Mutating an antibody Fv against a GatB/YqeY domain-containing protein

The target is a GatB/YqeY domain-containing protein from Actinomycetes.

Target sequence, possibly a single domain of the protein: MPVRQALRDDLKKALKERDKTATATIRSALAAIANAEAVPVPDDSQALPLGTVGLSSDVERRALDPEDVREILRAEAAERRTALAEYQRAGQQAMAERMRAELQVLARYVEPEEGRPS

Starting Fv, numbered sequentially along each chain: VH: EVQLVESGPALVKPTQTLTLTCSFSGFSSPKYLLMMSWIRQPPGKALEWLALISSTRRSEYITYSSSLKTRLTISKDTSKSQVVLTMTNMDPVDTATYYCARVGESIALASWYLDLWGRGTLVTVSS VL: QPVLTQPPSASGTPGQRVTISCSGSSSNIGSYAVSWYQQVPGTAPKLLIYGNNKRASGVPDRFSGSKSATSASLAISGLQSEDEADYYCAAEDDASGEPFVFGGGTKLTVL

The predicted pose of the binder on its target:
């Protein structure tokens, strides 16, 4: 999965360079991908004997292809776009700048390398 | 060459339903064609946004003009490289040039924009 | 009534600088990036500016955009006769929930 590997490689780089914004953003992106893979499985213990203490459910993993990953990261970016708009409307410049910086990080993984429209 | 071409009737009668088709060609990647919009312009008047459709493999996002929402339906035809707009209950005030346009996005700049426009098709609603 | 307000006309002479304003509110320009479109008479609109101040590919450096609070401005320096066109601003708007609301347009005349 090229995008996930790029995120892991870039996390190592961001930690080495002490880039706190990139580190936090990449960790959030990796967590969102992991959460999408961890689909809860309904407990099939209906056949369990009366009085049996329930066992913990297994967590199934949903297979994600590169487009699934890109879609998850676009959702992460959409949340930050919404937060940016709210901070700007409220005049909260420091938070708005943080959201812009996080969007710059996420854009690396979901935008074409040549992002300028013709 | 990348192109968007609008097609549909040049003339409709009041109360009829207008169906417009946006055909796209020359794109090297169909995925870039998943975010499309319709805009209209009455003669001598301002641009008015009508609808947007954005699709991925897993989801579809559609929005409509708040004032025209009950009259509009946008859809895609995946087999024909087309986006279709339907507008019900046409009225002479709906006479306009109708454009389809590609919606571009810059995630880094938190910006949506209309970066490729068709040439437009004039639809006249008779009185 | 357009949600975004533009002057209906503007004019200048070749070589001069002209600005076109776009006035909105906190629900649109105050929260979202502005884009600008040029429409030469008889043709479809064309993207000039996105992201408040970024030029689309092929747009000359003499076009620039800016934003302050709830207003945006398109500036054209070194005005040329081919700049005679209608100009529209657009932004997302929370009040209507629309991803694009347009200004009423400004007809620029080059004298």
């Amino acid at each position: 999965m090229p995008v996930r590997q790029a995120l892991r490689d870039d996390l190592k780089k961001a930690l080495k360079e002490r880039d706190k914004t990139a580190t936090a953003t990449i960790r959030s992106a990796l967590a969102a991908i992991a959460n999408a893979e961890a689909v809860p499985v309904p407990d099939d213990s209906q056949a369990l004997p009366l009085g049996t203490v329930g066992l913990s459910s297994d967590v199934e993993r949903r297979a994600l292809d590169p487009e699934d990953v890109r879609e998850i990261l676009r959702a992460e970016a959409a949340e930050r776009r919404t937060a940016l708009a709210e901070y700007q409307r409220a005049g909260q410049q420091a938070m708005a700048e943080r959201m812009r910086a996080e969007l710059q990080v996420l854009a690396r993984y979901v935008e074409p390398e040549e992002g300028r429209p013709s | 060459e990348v192109q968007l071409v609008e097609s549909g009737p040049a003339l409709v009668k009041p109360t009829q339903t207008l169906t417009l088709t946006c055909s796209f060609s020359g794109f090297s990647s169909p995925k870039y064609l998943l975010m499309m919009s319709w805009i209209r312009q009455p003669p001598g008047k301002a641009l008015e946004w009508l609808a947007l459709i954005s699709s991925t493999r897993r989801s579809e996002y559609i929005t409509y003009s708040s004032s025209l929402k009950t009259r509009l339906t946008i859809s895609k035809d995946t087999s024909k490289s087309q986006v279709v707009l339907t507008m019900t209950n046409m009225d002479p005030v709906d006479t306009a040039t109708y454009y389809c346009a590609r919606v571009g996005e810059s995630i880094a700049l938190a910006s949506w924009y209309l970066d490729l426009w068709g040439r437009g098709t004039l639809v006249t609603v008779s009185s | 009534q357009p949600v975004l307000t533009q002057p209906p006309s503007a004019s200048g002479t070749p070589g001069q600088r002209v600005t076109i304003s776009c006035s909105g509110s906190s629900s649109n320009i105050g929260s979202y990036a502005v884009s600008w479109y040029q429409q030469v008479p008889g043709t479809a609109p064309k993207l000039l500016i996105y992201g408040n101040n970024k030029r689309a590919s092929g747009v000359p450096d003499r076009f620039s955009g800016s934003k302050s609070a709830t207003s945006a401005s398109l500036a054209i320096s070194g005005l040329q006769s081919e700049d005679e066109a209608d100009y529209y601003c657009a932004a997302e708007d929370d009040a209507s929930g629309e991803p694009f609301v347009f200004g009423g347009g400004t007809k620029l005349t080059v004298l």

Every structure and binding outcome here comes from computation, and nothing has been measured.

Step 1 is VH I107L + VL S31A. In the starting template, VH Ile107 of CDR-H3 rests against target Arg74, Ala77, Ala107, Val110 and Glu111, and its backbone hydrogen-bonds to Glu111. VL Ser31 of CDR-L1 lies on target Ala85 and makes a backbone hydrogen bond to Gln88. With this pair, the predicted affinity for the target falls sharply. The variant has no reliable placement, so its contacts cannot be read. Leucine branches farther from the backbone than isoleucine and may fit this largely nonpolar patch poorly, but the loss of the serine hydroxyl could also matter. Neither mutation is kept.

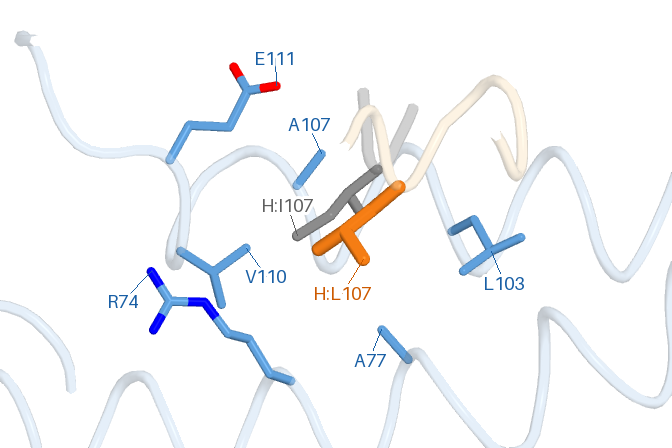
VH I107L beside target Arg74, Ala77, Ala107, Val110 and Glu111, with the old side chain gray, the new one orange and target residues blue. Dashes in these pictures mark polar contacts in a single prediction; the text goes by what most predictions agree on, which may be fewer bonds.

Step 2 is VH S111D, at a CDR-H3 serine that only grazes target Arg81. Relative to the template, the mutation weakens the modelled association. The aspartate also just brushes Arg81 and forms no salt bridge. The contacts do not explain the loss, though a charge without a partner may be costly inside this loop. The serine stays.

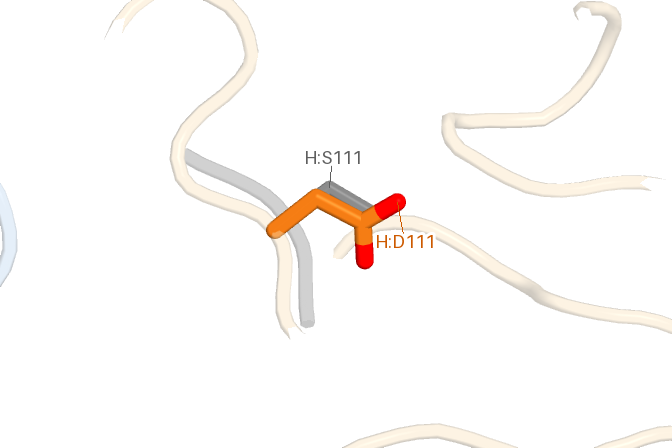
VH S111D, with no target residue near enough to be drawn.

Step 3 is VL D94S, in CDR-L3, where the aspartate forms a salt bridge with target Arg89. The short version of the prediction: likely better binding. Serine still engages Arg89, now through a hydrogen bond. An exposed salt bridge often repays little of the cost of stripping water from its two charges, so a small neutral partner may serve this arginine better. VL D94S enters the template.

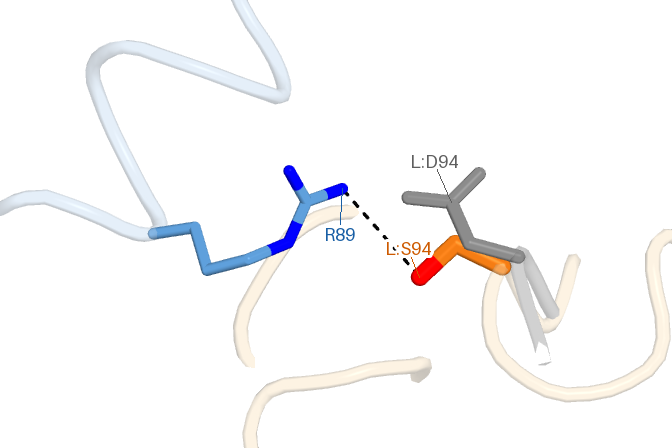
VL D94S next to target Arg89.

Step 4 is VH I107P. In the current template the isoleucine sits on target Ala77, Ala107 and Val110. The variant's predicted binding falls far short of the template's. No dependable pose emerges. Proline has less nonpolar reach, lacks a backbone NH and restricts the loop's shape. Both variants that replace Ile107 fare badly, which suggests that the site depends on isoleucine's particular shape, although only this one tests the position alone. The template is unchanged.

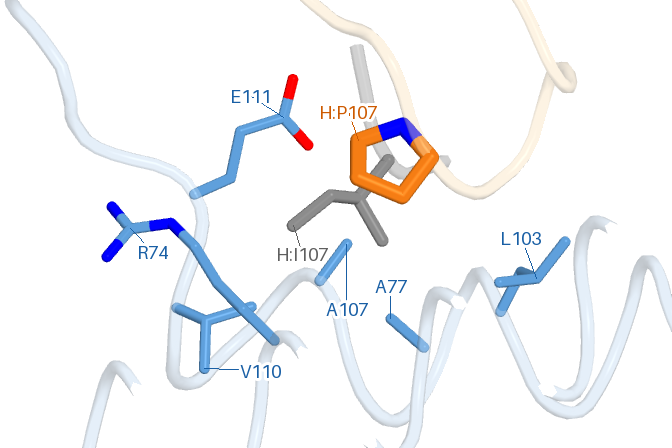
VH I107P, with the variant laid onto the earlier pose, among target Arg74, Ala77, Leu103, Ala107, Val110 and Glu111.

Step 5 is VH S29G, at a CDR-H1 serine in marginal contact with target Glu114. The mutation is computed to be about binding-neutral. Glycine makes no lasting contact with the target, and the serine side chain apparently contributes little in this pose. The mutation is not adopted.

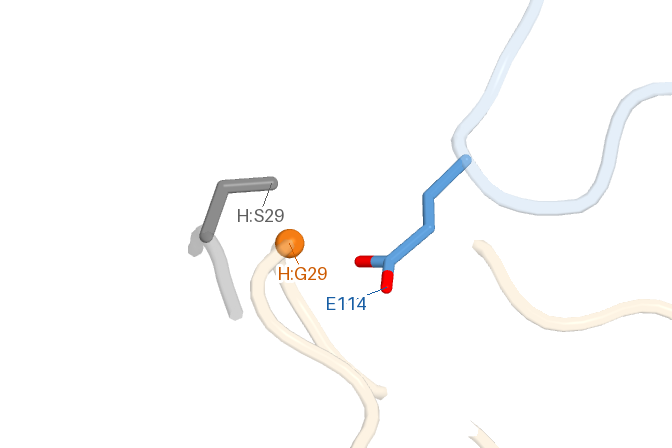
VH S29G near target Glu114, with the old binder laid onto the new pose.

Step 6 is VH Y113V. This CDR-H3 tyrosine hydrogen-bonds to the backbone of target Gly115 and lies against Pro117, in the target's C-terminal tail. The predicted effect is unfavorable for binding. Valine keeps no steady hold on the target, and VH Asp115, VL Leu47 and VL Tyr50 all lose Pro117 too. Aromatic rings stack well on proline, and the tyrosine probably holds the tail where these other residues can reach it. Tyr113 is retained.

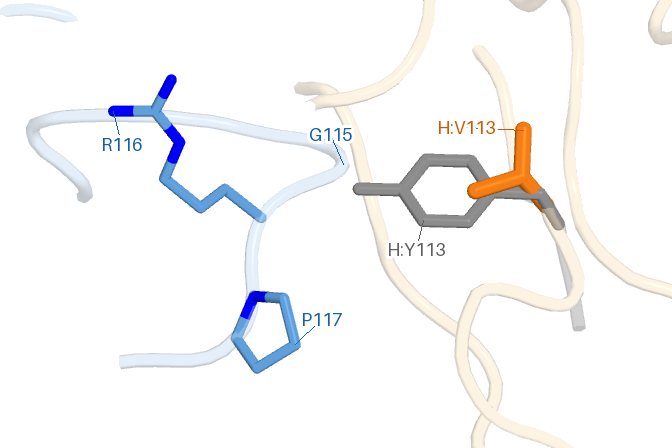
VH Y113V beside target Gly115, Arg116 and Pro117.

Step 7 is VH A108P + VH S111L, both in CDR-H3. The backbone of Ala108 hydrogen-bonds to target Gln104, while Ser111 has only a glancing contact with target Arg81. With the two mutations, modelled affinity drops steeply. The binder finds no well-defined position on the target. Proline could disrupt the loop's backbone hydrogen bonding, and position 111 may prefer a small residue, which would also fit the aspartate result. The two effects cannot be separated, and both mutations are dropped.

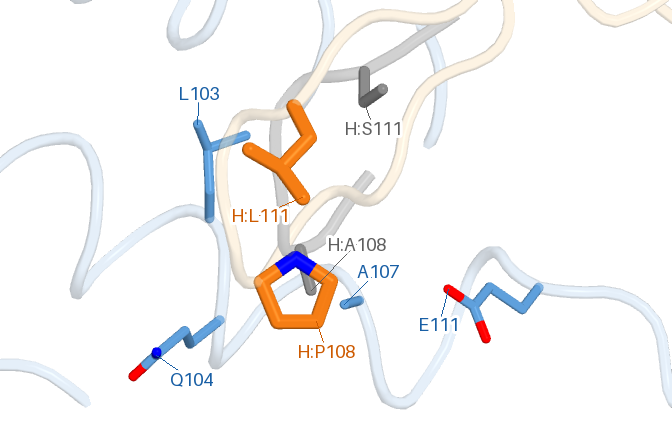
VH A108P + VH S111L, with target Leu103, Gln104, Ala107 and Glu111.

Step 8 is VH S106Y, at a CDR-H3 serine that hydrogen-bonds to target Glu111. Compared with the template, it greatly strengthens the predicted association. The tyrosine lies against Glu111 and Glu114 and hydrogen-bonds to the latter. The pose also shifts. VH Lys31 gains a salt bridge with target Asp68 and a backbone hydrogen bond to Glu71, and VH Tyr32 leaves target Glu67 and picks up Ala36. VH Thr56 comes off target Glu71, and VH Arg57 loses its salt bridge with target Asp65. A ring can cover the methylene groups of glutamates while its hydroxyl meets a carboxylate, which plausibly suits this acidic loop, though the reseating of CDR-H1 may supply part of the gain. VH S106Y joins the template.

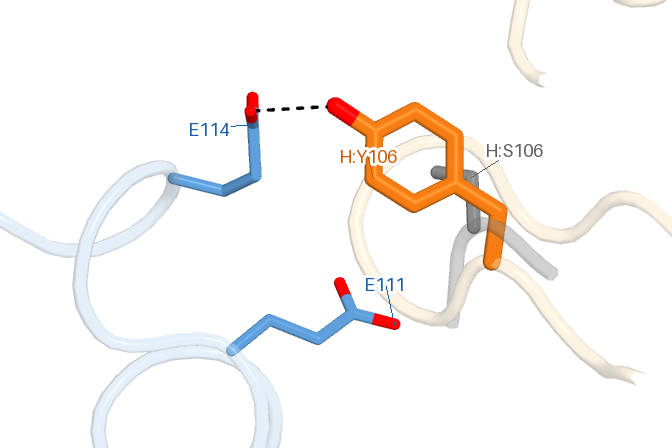
VH S106Y with target Glu111 and Glu114.

Step 9 is VH K31R, in CDR-H1, where the lysine pairs with target Asp68 and bonds through its backbone to Glu71. In brief, the prediction is likely no change. The arginine shows neither contact and sits near the like charge of target Arg62. That this costs so little suggests the Asp68 salt bridge is not a major support. The lysine remains.

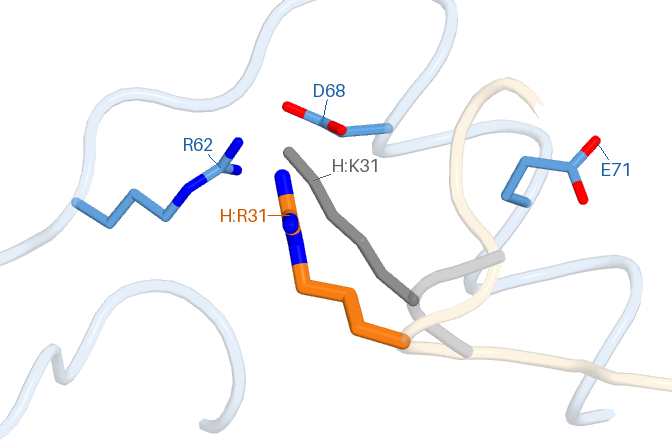
VH K31R near target Arg62, Asp68 and Glu71.

Step 10 is VL K54D, at a CDR-L2 lysine that forms a salt bridge with target Glu114. The variant's computed binding underperforms the template's by a wide margin. The aspartate only skims target Arg116, and the pose moves. VL Ser31 gains a backbone hydrogen bond to target Arg100, but VH Lys31 and VH Tyr32 lose theirs to Glu71, and VH Tyr32 comes off target Ala36. Reversing the charge beside Glu114 probably turns attraction into repulsion, with consequences that reach across the interface. The mutation is discarded.

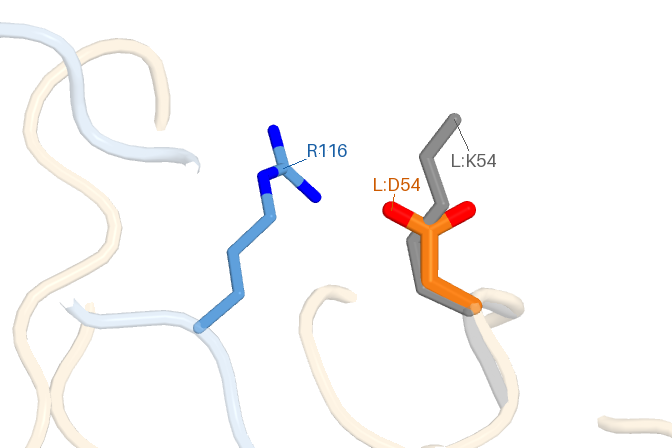
VL K54D near target Arg116, with the old binder laid onto the new pose.

Step 11 is VH Y32R. This CDR-H1 tyrosine nestles among target Ala36, Asp68, Glu71 and Ile72, with a backbone hydrogen bond to Glu71. The mutation is a predicted loss for binding. Arginine makes a salt bridge with Glu71 but comes close to target Arg74. VH Lys31 loses its backbone bond to Glu71, and VH Leu33 lifts off target Arg74 and Ala75. Despite the acids around it, the site seems to favor a broad packing surface over an opposite charge. The template keeps its tyrosine.

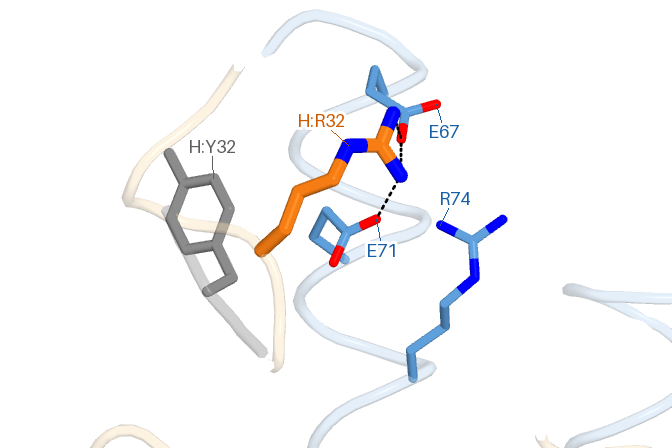
VH Y32R with target Glu67, Glu71 and Arg74.

Step 12 is VH P30F + VH Y61T. Pro30 of CDR-H1 is just within reach of target Glu71, and Tyr61 of CDR-H2 rests on target Thr82 and Glu86. The modelled effect is strongly unfavorable for binding. Phenylalanine finds no consistent partner, and threonine keeps only Thr82. VH Lys31, Tyr32 and Leu33 all lose backbone hydrogen bonds to target Glu71. The proline may set the shape of CDR-H1, and the smaller residue at 61 covers less of the target, but neither mutation is tested alone. Neither is carried forward.

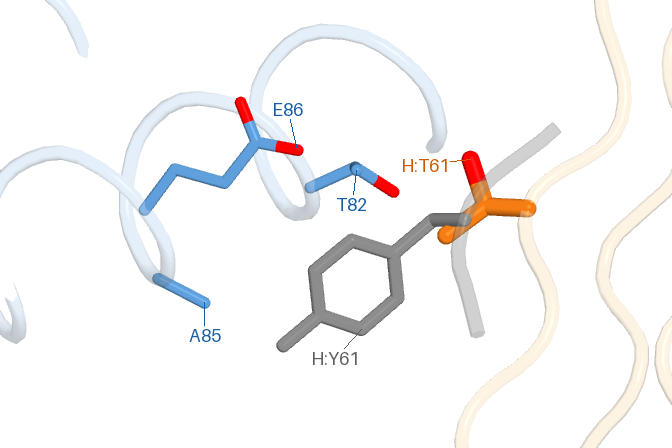
VH Y61T beside target Thr82, Ala85 and Glu86.

Step 13 is VH E105Q + VL Y32W. In the template, VH Glu105 of CDR-H3 lies against target Arg81, and VL Tyr32 of CDR-L1 hydrogen-bonds to target Gln88. With this combination, predicted affinity rises. The glutamine hydrogen-bonds to the backbone of target Arg74 and Ala78 and rests on Ala78, while the tryptophan spreads over target Arg81, Leu84, Ala85 and Gln88. VH Ser29 gains a hydrogen bond to target Asp68 and contact with Glu71, and VH Arg57 reaches target Ala36. VH Lys31 gives up its Asp68 salt bridge, and both it and VH Tyr32 lose their backbone bonds to Glu71. An amide can donate hydrogen bonds to backbone carbonyls, as a carboxylate cannot, and an indole covers more of a helix face than a phenol does. Either or both could account for the gain, and both enter the template.

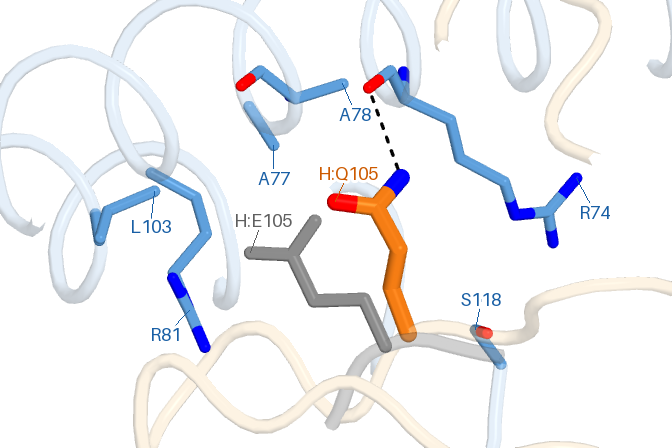
VH E105Q with target Arg74, Ala77, Ala78 and Arg81.

Step 14 is VL S96G, at a CDR-L3 serine whose backbone hydrogen-bonds to target Arg89. Relative to the template, the computed association is essentially unaltered. Glycine makes the same bond, as expected of a contact that needs no side chain. The serine is left in place.

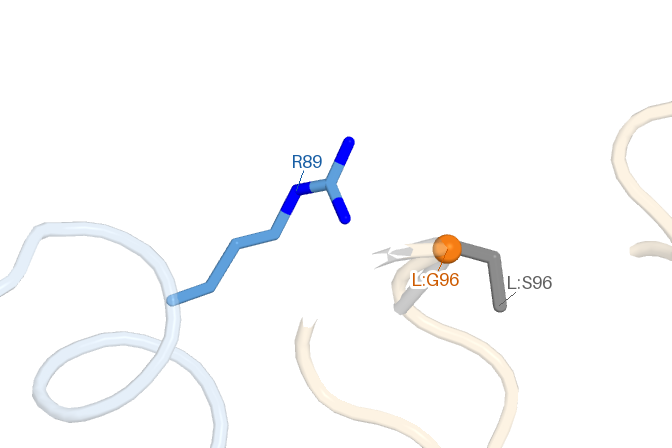
VL S96G next to target Arg89.

Step 15 is VH R57G, in CDR-H2, where the arginine leans on target Ala36. The short version: likely no change in predicted binding. Glycine has no stable contact. VH Lys31 recovers its salt bridge with target Asp68, and it and VH Tyr32 regain backbone bonds to Glu71, while VH Ser29 lets go of both target residues. CDR-H1 appears to have two comparable ways of meeting this helix. The template stands.

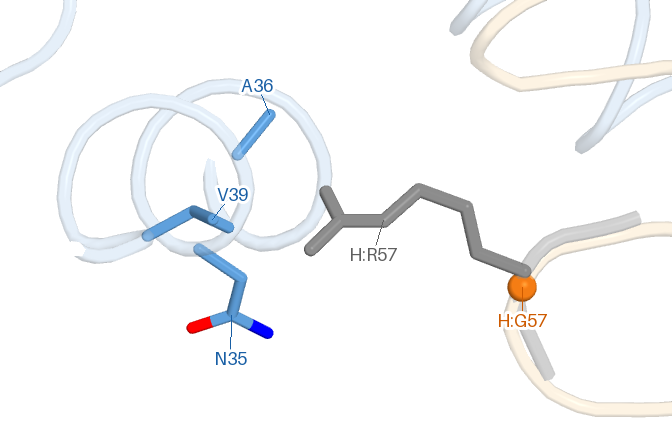
VH R57G near target Asn35, Ala36 and Val39.

Step 16 is VH R57K, replacing the same arginine on target Ala36. The variant's modelled binding parallels the template's. Lysine holds no steady contact, and VH Trp112 gains one with target Thr82. Since arginine, lysine and glycine fare alike, neither length nor charge seems important here. The mutation is not taken up.

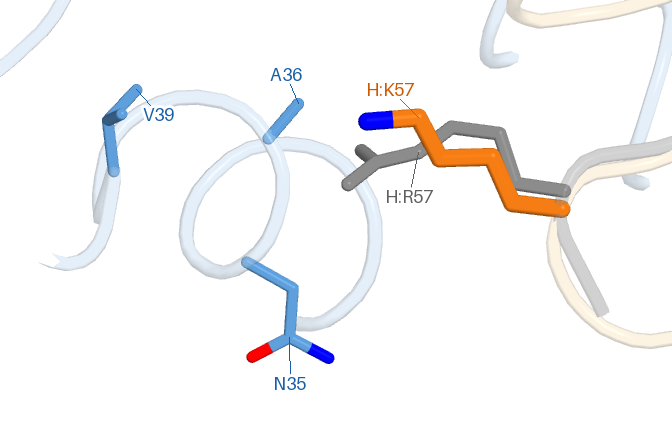
VH R57K near target Asn35, Ala36 and Val39.

The best design overall is the template from step 13, carrying VH E105Q + VH S106Y + VL Y32W + VL D94S. It is predicted to bind far better than the starting Fv, and its interface is modelled with confidence.

Final sequence: VH: EVQLVESGPALVKPTQTLTLTCSFSGFSSPKYLLMMSWIRQPPGKALEWLALISSTRRSEYITYSSSLKTRLTISKDTSKSQVVLTMTNMDPVDTATYYCARVGQYIALASWYLDLWGRGTLVTVSS VL: QPVLTQPPSASGTPGQRVTISCSGSSSNIGSWAVSWYQQVPGTAPKLLIYGNNKRASGVPDRFSGSKSATSASLAISGLQSEDEADYYCAAEDSASGEPFVFGGGTKLTVL

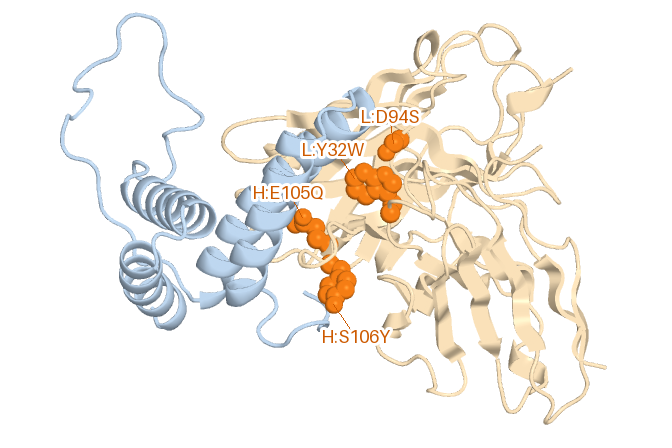
The whole final complex, with the target pale blue, the binder pale orange and the side chains that differ from the start as orange spheres.

The predictions favor an interface centered on CDR-H3. They support isoleucine at VH 107, on target Ala77, Leu103, Ala107 and Val110, with the backbones of VH 107 and 108 bonded to target Glu111. Tyrosine at VH 106, against the loop that begins at Glu111, gives the largest predicted gain. Aromatic side chains are also preferred at VH 32, between target Ala36 and Ile72, and at VH 113, which held the target's tail when tested. Glutamine at VH 105 and tryptophan at VL 32 are favored as a pair along the helix spanning target Arg74 to Gln88. Near target Arg89, serine at VL 94 is preferred to aspartate, and CDR-L3 can engage the arginine through its backbone.

The predictions argue against proline at VH 107, an acid at VL 54 or VH 111, and trading the tyrosines at VH 32 and 113 for arginine and valine. They also counsel caution with VH 30, 61 and 108, which were changed only within losing pairs. VH 29, 31 and 57 and VL 96 tolerate the substitutions tried. On the whole, this target appears to reward close packing and neutral hydrogen bonds more than added charge.